# Mutating a minibinder against an ABC transporter substrate-binding protein

The target is an ABC transporter substrate-binding protein from Oceanospirillales.

Target sequence: MAALASRYAGAEPVPVFYQVWDEPLMSVNDAHLIGQVVSICGGVNVFGDLARLVPRIDDESVLAADPEAIIAGGMGEENRHWLTHWEQYSSLTAVARGNLFFVPPSLIQRPTPRLLEGSRILCEKLEVARGRR

Starting binder sequence: SDSIFEGTTDPKVVIVRLMGVMQDFFDQIEEAPDDKLLAKLDKNRNANKKKIRKLFKENNPAAEEEMLFLMKVRYKKARKVLLEAIARKAAQ

Folding the sequences together gives this model.
Amino acid sequence: MAALASRYAGAEPVPVFYQVWDEPLMSVNDAHLIGQVVSICGGVNVFGDLARLVPRIDDESVLAADPEAIIAGGMGEENRHWLTHWEQYSSLTAVARGNLFFVPPSLIQRPTPRLLEGSRILCEKLEVARGRR
Amino acid sequence: SDSIFEGTTDPKVVIVRLMGVMQDFFDQIEEAPDDKLLAKLDKNRNANKKKIRKLFKENNPAAEEEMLFLMKVRYKKARKVLLEAIARKAAQ
């Protein structure tokens, strides 16, 4: 983890919305393990300051925040379809630039040896977002 | 250990581990949905709910509330998906 933090320490910030659940719509704050990974990759969690670790949010809050990237990680492989929900909002920056990403939740939701792999994937997705600017 | 409480009473750690356990159940439902997994899911839910209440109800009720809500939402969905998968498999 320290090596990733060093690698991305100088990276330009990317505003990120990380979706962990669809109904109710839920994200993570900066104290959550996933929020820490977003930070390591040079992301800025648009819901990072919320009090709950896994806050409930609504579509209007995501629209107001206008994240540059939307990342989904949830139930197995089926949570990829959570990203299609956001396609209806064509003016969202993440949607307009095609920055709707999936990160396998089994790699990133637990503090296991595989967390490094999940973190590298998330960091690579943010590099894609930076390249589409 | 299989316990989300192993070596900790920090609610931030427990919540992260709980989300991970729920993800593992969703993955297992995809791989091998059966009545044995349903019993395992229900047993896991009941055991974790009981211990969360024991550890957090008095000294950190906000954390207890967050944990129980995550359990309610995720176990309800996992159980529904599992029952549907079992039914589809039985109809083959």
């Amino acid at each position: 983890m320290a090596a990733l933090a060093s690698r991305y320490a100088g990276a330009e910030p990317v505003p990120v919305f990380y979706q962990v659940w669809d109904e109710p719509l839920m994200s993570v704050n900066d104290a959550h393990l996933i929020g820490q990974v977003v930070s390591i990759c040079g992301g800025v969690n648009v819901f990072g300051d919320l009090a709950r670790l896994v806050p409930r949010i609504d579509d209007e809050s995501v629209l107001a925040a206008d994240p540059e990237a939307i990342i989904a990680g949830g139930m197995g492989e089926e949570n990829r379809h959570w990203l299609t929900h956001w396609e209806q909002y064509s003016s969202l920056t993440a949607v307009a630039r095609g920055n709707l990403f999936f990160v396998p939740p089994s790699l990133i939701q637990r503090p296991t040896p595989r967390l490094l792999e999940g973190s590298r994937i998330l960091c690579e997705k943010l590099e894609v977002a930076r390249g589409r600017r | 250990s299989d316990s989300i409480f192993e070596g900790t009473t920090d609610p931030k750690v427990v919540i992260v581990r709980l989300m991970g356990v729920m993800q593992d159940f969703f993955d297992q439902i995809e791989e091998a949905p059966d009545d044995k997994l349903l019993a395992k899911l229900d047993k896991n839910r009941n055991a974790n709910k009981k211990k969360i209440r024991k550890l957090f109800k008095e000294n950190n009720p906000a954390a207890e509330e967050e944990m129980l809500f995550l359990m309610k939402v995720r176990y309800k969905k996992a159980r529904k998906v599992l029952l549907e998968a079992i039914a589809r498999k039985a109809a083959q």

Every structure here is a computed model, so each effect on binding is a prediction and not a measurement.

## Candidate 1

The starting design is the first reference, and three of its residues change: Ile15 to Val, Glu30 to Lys and Val81 to Leu. In helix 1, Ile15 rests against the target's Leu53, and Glu30 lies near the target's Glu78, which is also negative. Val81, in helix 3, has no lasting contact with the target.

The candidate is a better predicted binder and becomes the reference. Val15 still meets Leu53, Lys30 forms a salt bridge with Glu78, and Leu81 grazes the target's Met75. The binder's Glu66 also gains contact with Leu53, while its Arg74 loses a hydrogen bond to the backbone of the target's Val20. Turning repulsion into attraction at position 30 is a plausible explanation, but no mutation is tested alone.

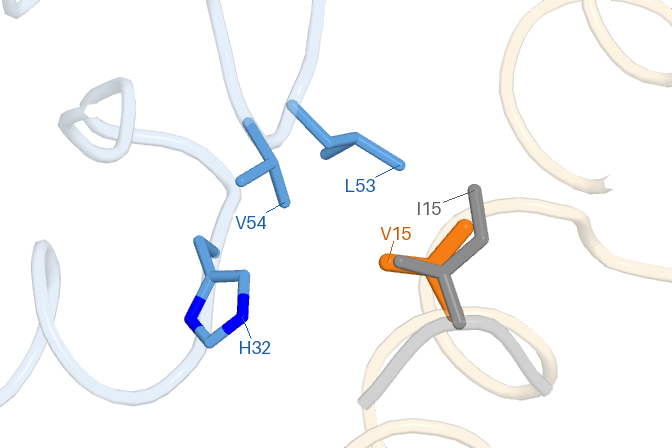
Ile15 to Val beside the target's His32, Leu53 and Val54, with the old side chain in gray, the new one in orange and target residues in blue. The close-ups each come from a single predicted structure, whose polar contacts are dashed; a bond that most other predictions lack is treated as absent in the text.

## Candidate 2

Three mutations fall in helix 3: Ala62 to Leu, Glu65 to Pro and Glu66 to Ser. Ala62 makes no persistent target contact, and Glu65 forms a salt bridge with the target's Arg52. Glu66 lies against Arg52 and Leu53 and hydrogen-bonds to the target backbone at Leu53 and Val54.

Predicted affinity decreases sharply, and the model cannot place the binder reliably. Proline has no charge to offer Arg52 and can disrupt a helix, while serine is probably too short to reach the target backbone. Any of the three mutations could contribute.

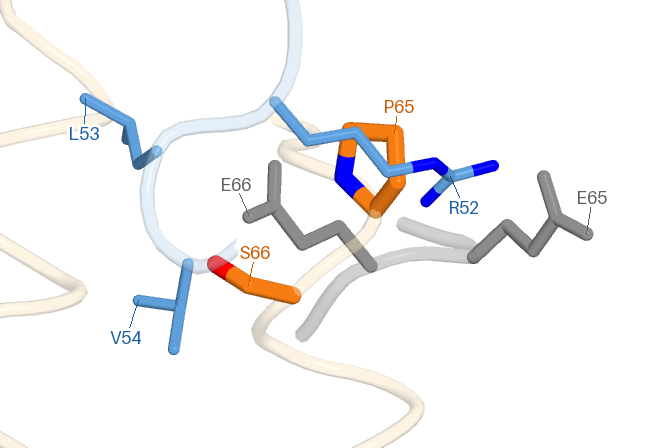
Glu66 to Ser and Glu65 to Pro, overlaid on the reference pose near the target's Arg52, Leu53 and Val54.

## Candidate 3

This candidate changes Lys12 to Leu, Phe26 to Leu and Leu70 to Arg. On the target, Lys12 touches Ala31 and Leu53, Phe26 sits against Trp21 and Met75, and Leu70 covers Met26 and Val54.

It is a much poorer predicted binder, with no trustworthy bound arrangement. Arginine at 70 would bring a charge into a nonpolar patch, and leucine at 26 gives up a broad aromatic face. Both are likely costs, though their shares are unknown.

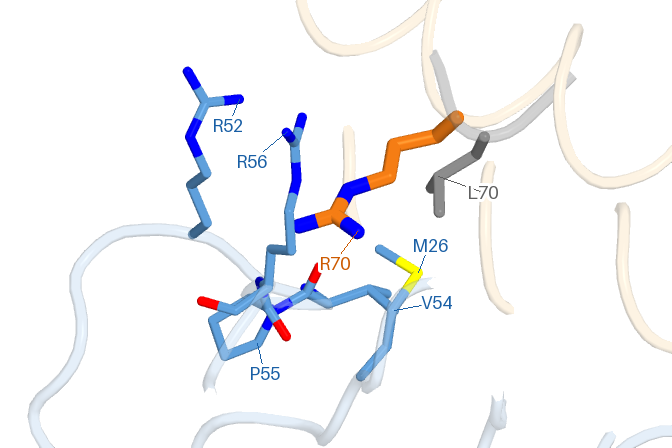
Leu70 to Arg, superimposed on the reference pose among the target's Met26, Arg52, Val54, Pro55 and Arg56.

## Candidate 4

The only mutation is Asp27 to Lys, in helix 1. The aspartate just brushes the target's Ser106 and Arg110.

The change is predicted to destabilize the complex severely, and the binder's position becomes uncertain. A positive charge near Arg110 might be unfavorable in this particular reference, but such faint contacts do not explain so large an effect.

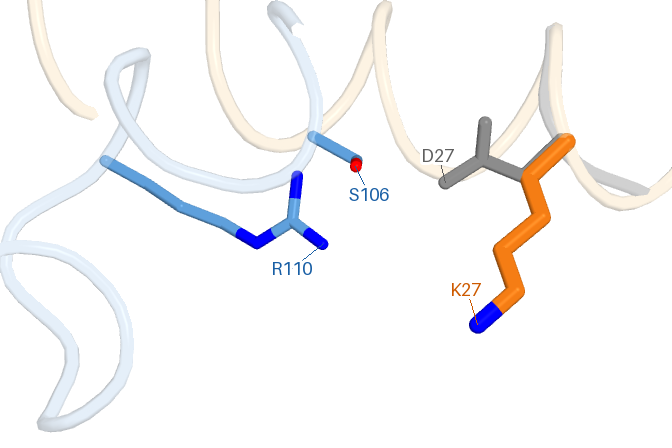
Asp27 to Lys, overlaid on the reference pose with the target's Ser106 and Arg110.

## Candidate 5

Here the mutations are Val16 to Ala, Phe26 to Tyr and Leu70 to Gln. Val16 nestles against the target's His32, Leu33 and Pro111. Phe26 contacts the target's Trp21 and Met75, and Leu70 its Met26 and Val54.

A large decrease in predicted affinity follows, without a dependable pose. Alanine may leave a gap, while tyrosine and glutamine add polar groups that are costly to bury without partners. As in candidate 3, a polar residue at 70 accompanies the loss, but other mutations again cloud its role.

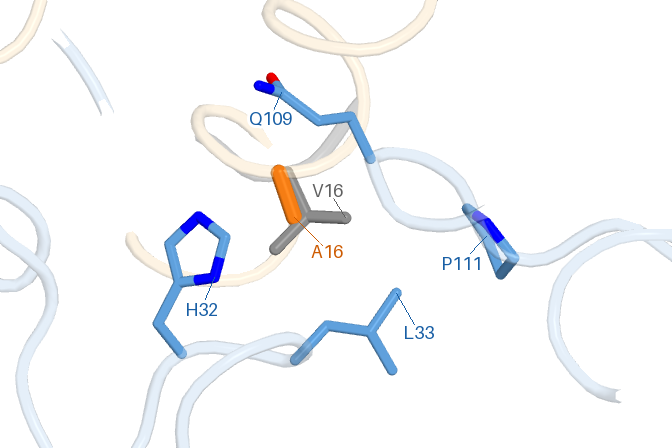
Val16 to Ala, placed on the reference pose beside the target's His32, Leu33, Gln109 and Pro111.

## Candidate 6

The next set is Lys30 to Arg, Glu66 to Ser and Phe69 to Trp. Lys30 pairs with the target's Glu78, and Glu66 holds the target backbone at Leu53 and Val54. Phe69 leans on the target's Pro24, Met26 and Arg56.

This is a far poorer predicted binder, and no convincing complex emerges. Arginine keeps the positive charge, so suspicion falls more on the short serine or the bulky tryptophan, although none is isolated.

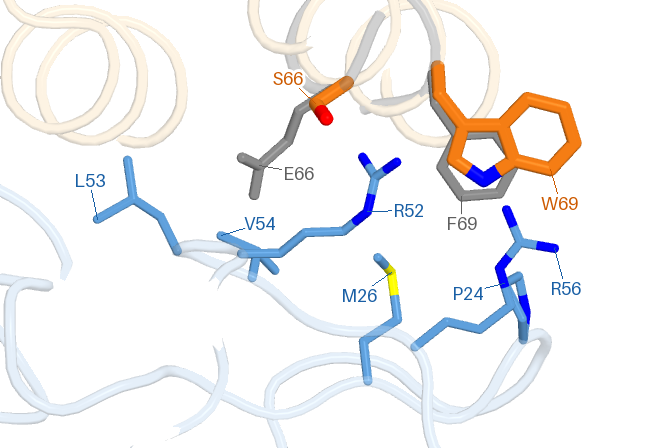
Glu66 to Ser and Phe69 to Trp, overlaid on the reference pose with the target's Pro24, Met26, Arg52, Leu53, Val54 and Arg56.

## Candidate 7

A single mutation, Glu65 to Ser, replaces the residue that forms a salt bridge with the target's Arg52.

Predicted affinity decreases greatly. Ser65 hardly reaches Arg52, and a new hydrogen bond from the binder's Arg74 to the backbone of the target's Gly74 does not compensate. The salt bridge appears to matter, since a short, neutral side chain cannot supply it.

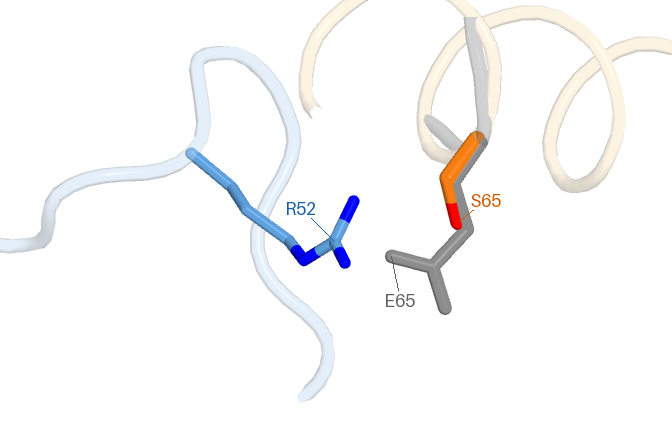
Glu65 to Ser next to the target's Arg52.

## Candidate 8

Val73 to Tyr is tested alone. The valine, in helix 3, fits against the target's Trp21 and Pro24.

The mutation is predicted to destabilize the complex strongly, leaving the binding mode unresolved. The space beside these target rings probably suits a compact nonpolar side chain and cannot accommodate tyrosine.

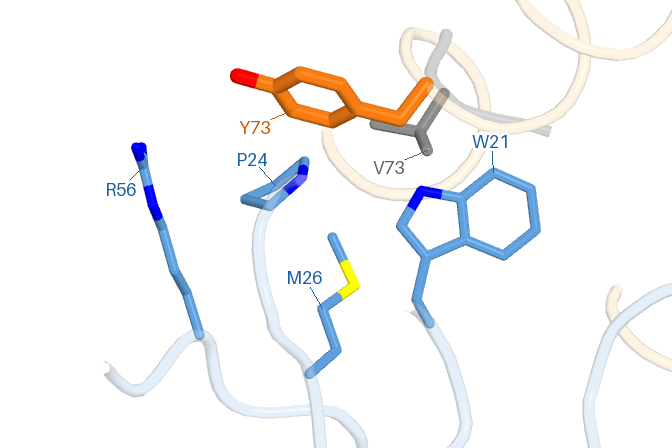
Val73 to Tyr with the target's Trp21, Pro24, Met26 and Arg56.

## Candidate 9

Ser3 to Asp alters a loop near the binder's N-terminus, where the serine has no regular contact with the target.

Predicted affinity is essentially unchanged, so the reference stays. Asp3 also remains clear of the target, which probably explains the tolerance. Elsewhere the binder's Asp24 gains packing against the target's Arg110, to no evident benefit.

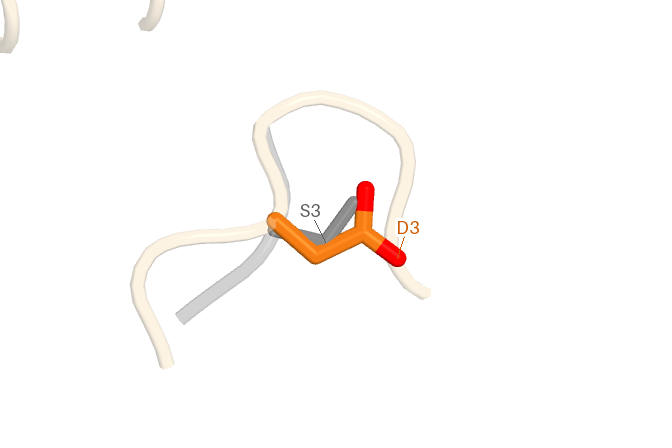
Ser3 to Asp, with no target residue near enough to show.

## Candidate 10

Ala62 to Met lengthens a helix 3 side chain that makes no sustained target contact.

The result is a much poorer predicted binder. Met62 only skims the target's Arg52, which does little to explain the loss. Extra bulk may disturb the way the binder's nearby glutamates meet that arginine. Leucine here was also part of the large loss in candidate 2.

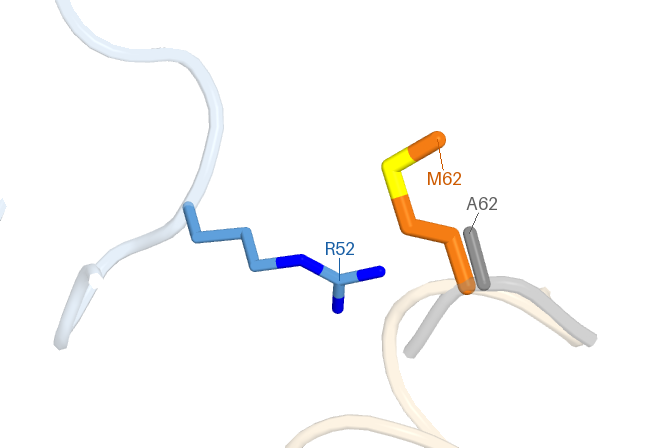
Ala62 to Met near the target's Arg52.

## Candidate 11

This candidate combines Lys12 to Arg, Phe26 to Leu and Glu66 to Ala. Lys12 lies on the target's Ala31 and Leu53, and Phe26 on its Trp21 and Met75. Glu66 supplies the hydrogen bonds to the target backbone at Leu53 and Val54.

Together they are predicted to destabilize the complex greatly, and the model settles on no reliable placement. An alanine side chain cannot make those hydrogen bonds, and leucine again removes the ring beside Trp21. Either could be responsible, and Arg12 is not ruled out.

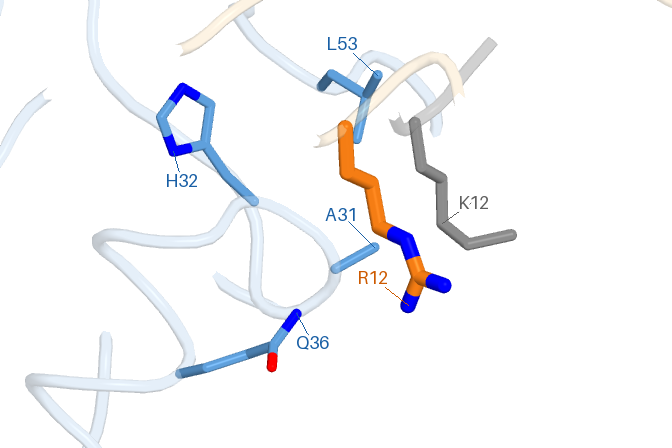
Lys12 to Arg with the target's Ala31, His32, Gln36 and Leu53.

## Candidate 12

Arg74 to Ile is the sole change. In the reference, this helix 3 arginine rests against the target's Trp21.

Predicted affinity increases, and the candidate becomes the reference. Ile74 contacts the target's Met75, as the binder's Met19 now does too, and Phe26 reaches the target's Gly76. Some packing is lost: binder Lys12 with target Leu53, Val16 with His32, and Met19 with Val20. The patch around Trp21 and Met75 is nonpolar, so isoleucine likely suits it better than a charged group that must shed water to fit.

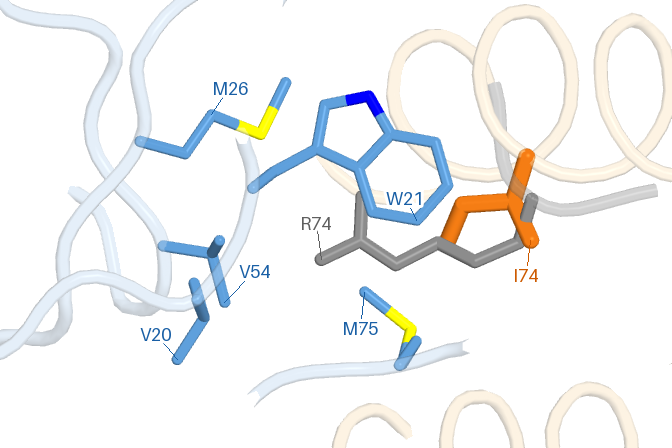
Arg74 to Ile among the target's Val20, Trp21, Met26, Val54 and Met75.

## Candidate 13

The mutations are Lys12 to Ala, Gly20 to Pro and Glu66 to Ala. Lys12 now touches the target's Ala31, and the backbone of Gly20 hydrogen-bonds to the target's Arg110. Glu66 still engages the target's Arg52, Leu53 and Val54.

Compared with the new reference, this is a far poorer predicted binder whose pose is in doubt. Proline could distort helix 1 where it meets Arg110, and Ala66 forfeits the glutamate's hydrogen bonds. Every replacement of Glu66 so far accompanies a large loss, though always alongside other mutations.

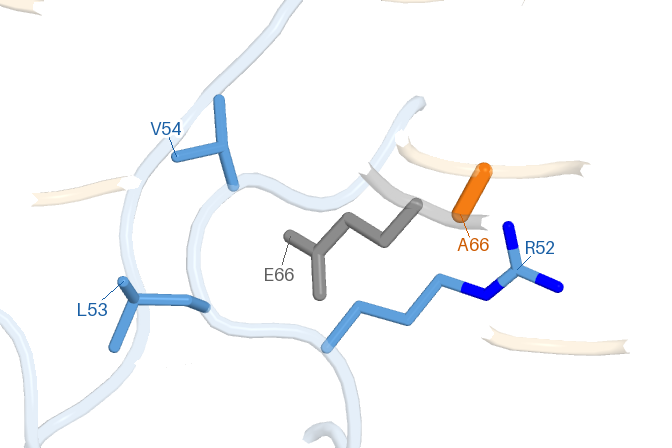
Glu66 to Ala beside the target's Arg52, Leu53 and Val54.

## Candidate 14

Glu65 to Lys reverses the charge of the residue paired with the target's Arg52.

The reversal is predicted to destabilize the complex. Lys65 holds no lasting target contact, although binder Lys12 returns to target Leu53 and Val16 to His32. As with serine, the lost salt bridge is the likely cause. The drop is smaller than in candidate 7, but the references differ, so this does not show that lysine is preferable to serine.

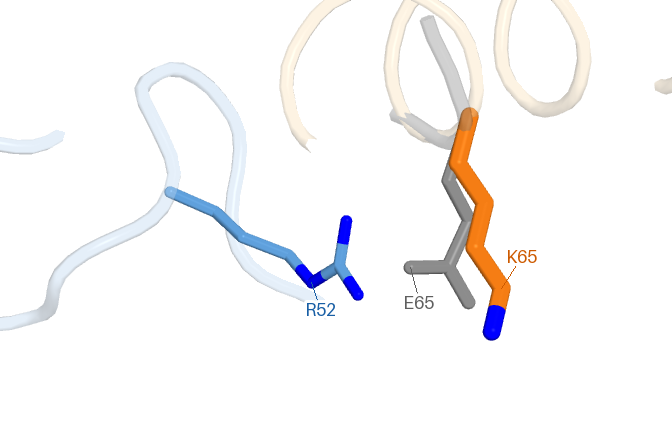
Glu65 to Lys near the target's Arg52.

## Candidate 15

Asn44 to Ser changes a helix 2 residue with no consistent target contact.

Predicted affinity stays about level, and the reference is retained. Ser44 does not engage the target either, so this exchange of polar residues probably goes unnoticed at the interface.

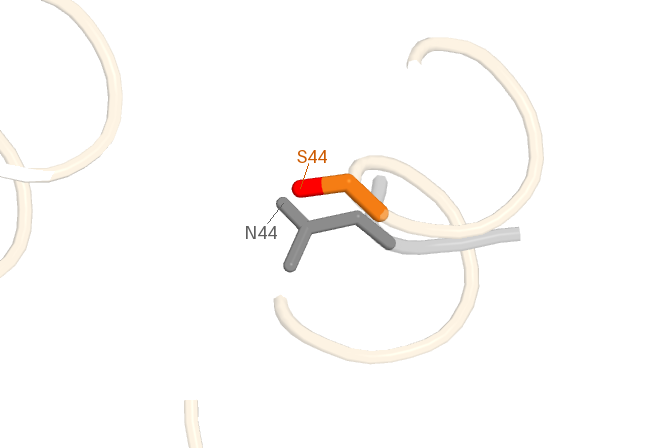
Asn44 to Ser, with no target residue close enough to draw.

## Candidate 16

Three mutations arrive together: Asp2 to Leu in the N-terminal loop, Asp27 to Lys in helix 1 and Glu58 to Lys in helix 2. None of the old residues keeps a contact with the target in this reference.

The candidate is a better predicted binder and takes over as the reference. The new side chains also make no stable target contacts. However, binder Val16 regains target His32, Met19 regains Val20, and the salt bridge from Lys30 to the target's Glu78 is seen again. The effect may be indirect, perhaps through the binder's more positive charge, and no single mutation can be credited. Asp27 to Lys alone caused a large predicted loss in candidate 4, so its effect seems to depend on the surrounding sequence.

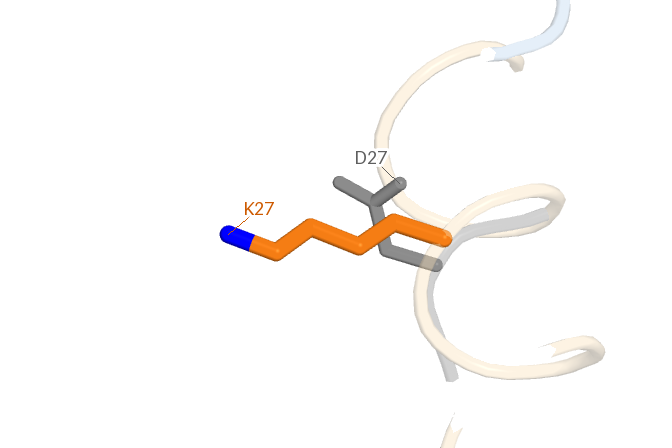
Asp27 to Lys, with no target residue within drawing range.

## The final design

Candidate 16 is the best overall. It is a much better predicted binder than the start, and its interface is modeled with confidence. It carries Ile15 to Val, Glu30 to Lys, Val81 to Leu, Arg74 to Ile, Asp2 to Leu, Asp27 to Lys and Glu58 to Lys.

Final binder sequence: SLSIFEGTTDPKVVVVRLMGVMQDFFKQIKEAPDDKLLAKLDKNRNANKKKIRKLFKKNNPAAEEEMLFLMKVIYKKARKLLLEAIARKAAQ

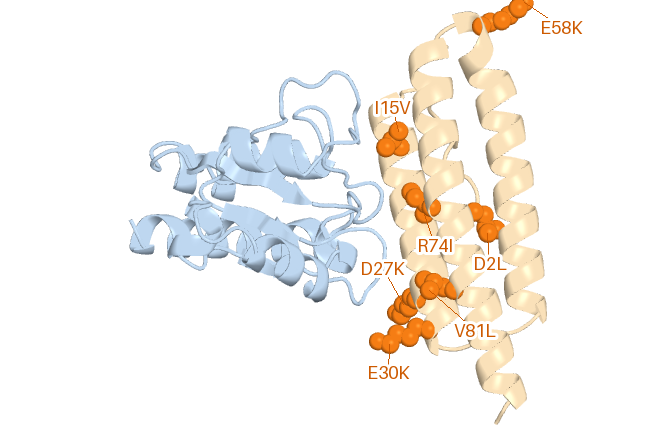
The final complex, with the target in pale blue, the binder in pale orange and side chains that differ from the start as orange spheres.

## What the target wants from a binder

The predictions favor a nonpolar core, supplied by helices 1 and 3, over the target's Trp21, Pro24, Met26, Val54 and Met75. The binder's Met19, Phe26, Phe69, Leu70, Val73 and Ile74 provide it, and Lys77 also lies on Trp21. Single mutations support isoleucine over arginine at 74 and valine over tyrosine at 73. The case for keeping Phe26, Phe69 and Leu70 rests on combined mutations. So does the case for Lys12 and Val16, which join Val15 in covering the target's Ala31, His32, Leu33 and Leu53.

Around that core, the models favor matched polar partners. Glutamate at binder position 65 pairs with the target's Arg52, and Glu66 reaches the target backbone at Leu53 and Val54. In helix 1, Lys30 complements the target's Glu78, Asp24 and the Gly20 backbone hold its Arg110, and Gln23 hydrogen-bonds to its Gly76 and Glu77. Of these binder residues, only Glu65 is tested alone.

The predictions argue most clearly against removing the negative charge at 65 or adding bulk at 62 or 73. Less directly, they disfavor shortening Glu66, making position 70 polar and putting proline in the interface helices. The mutations at 3 and 44 are tolerated, while lysine at 27 needs checking in each new sequence.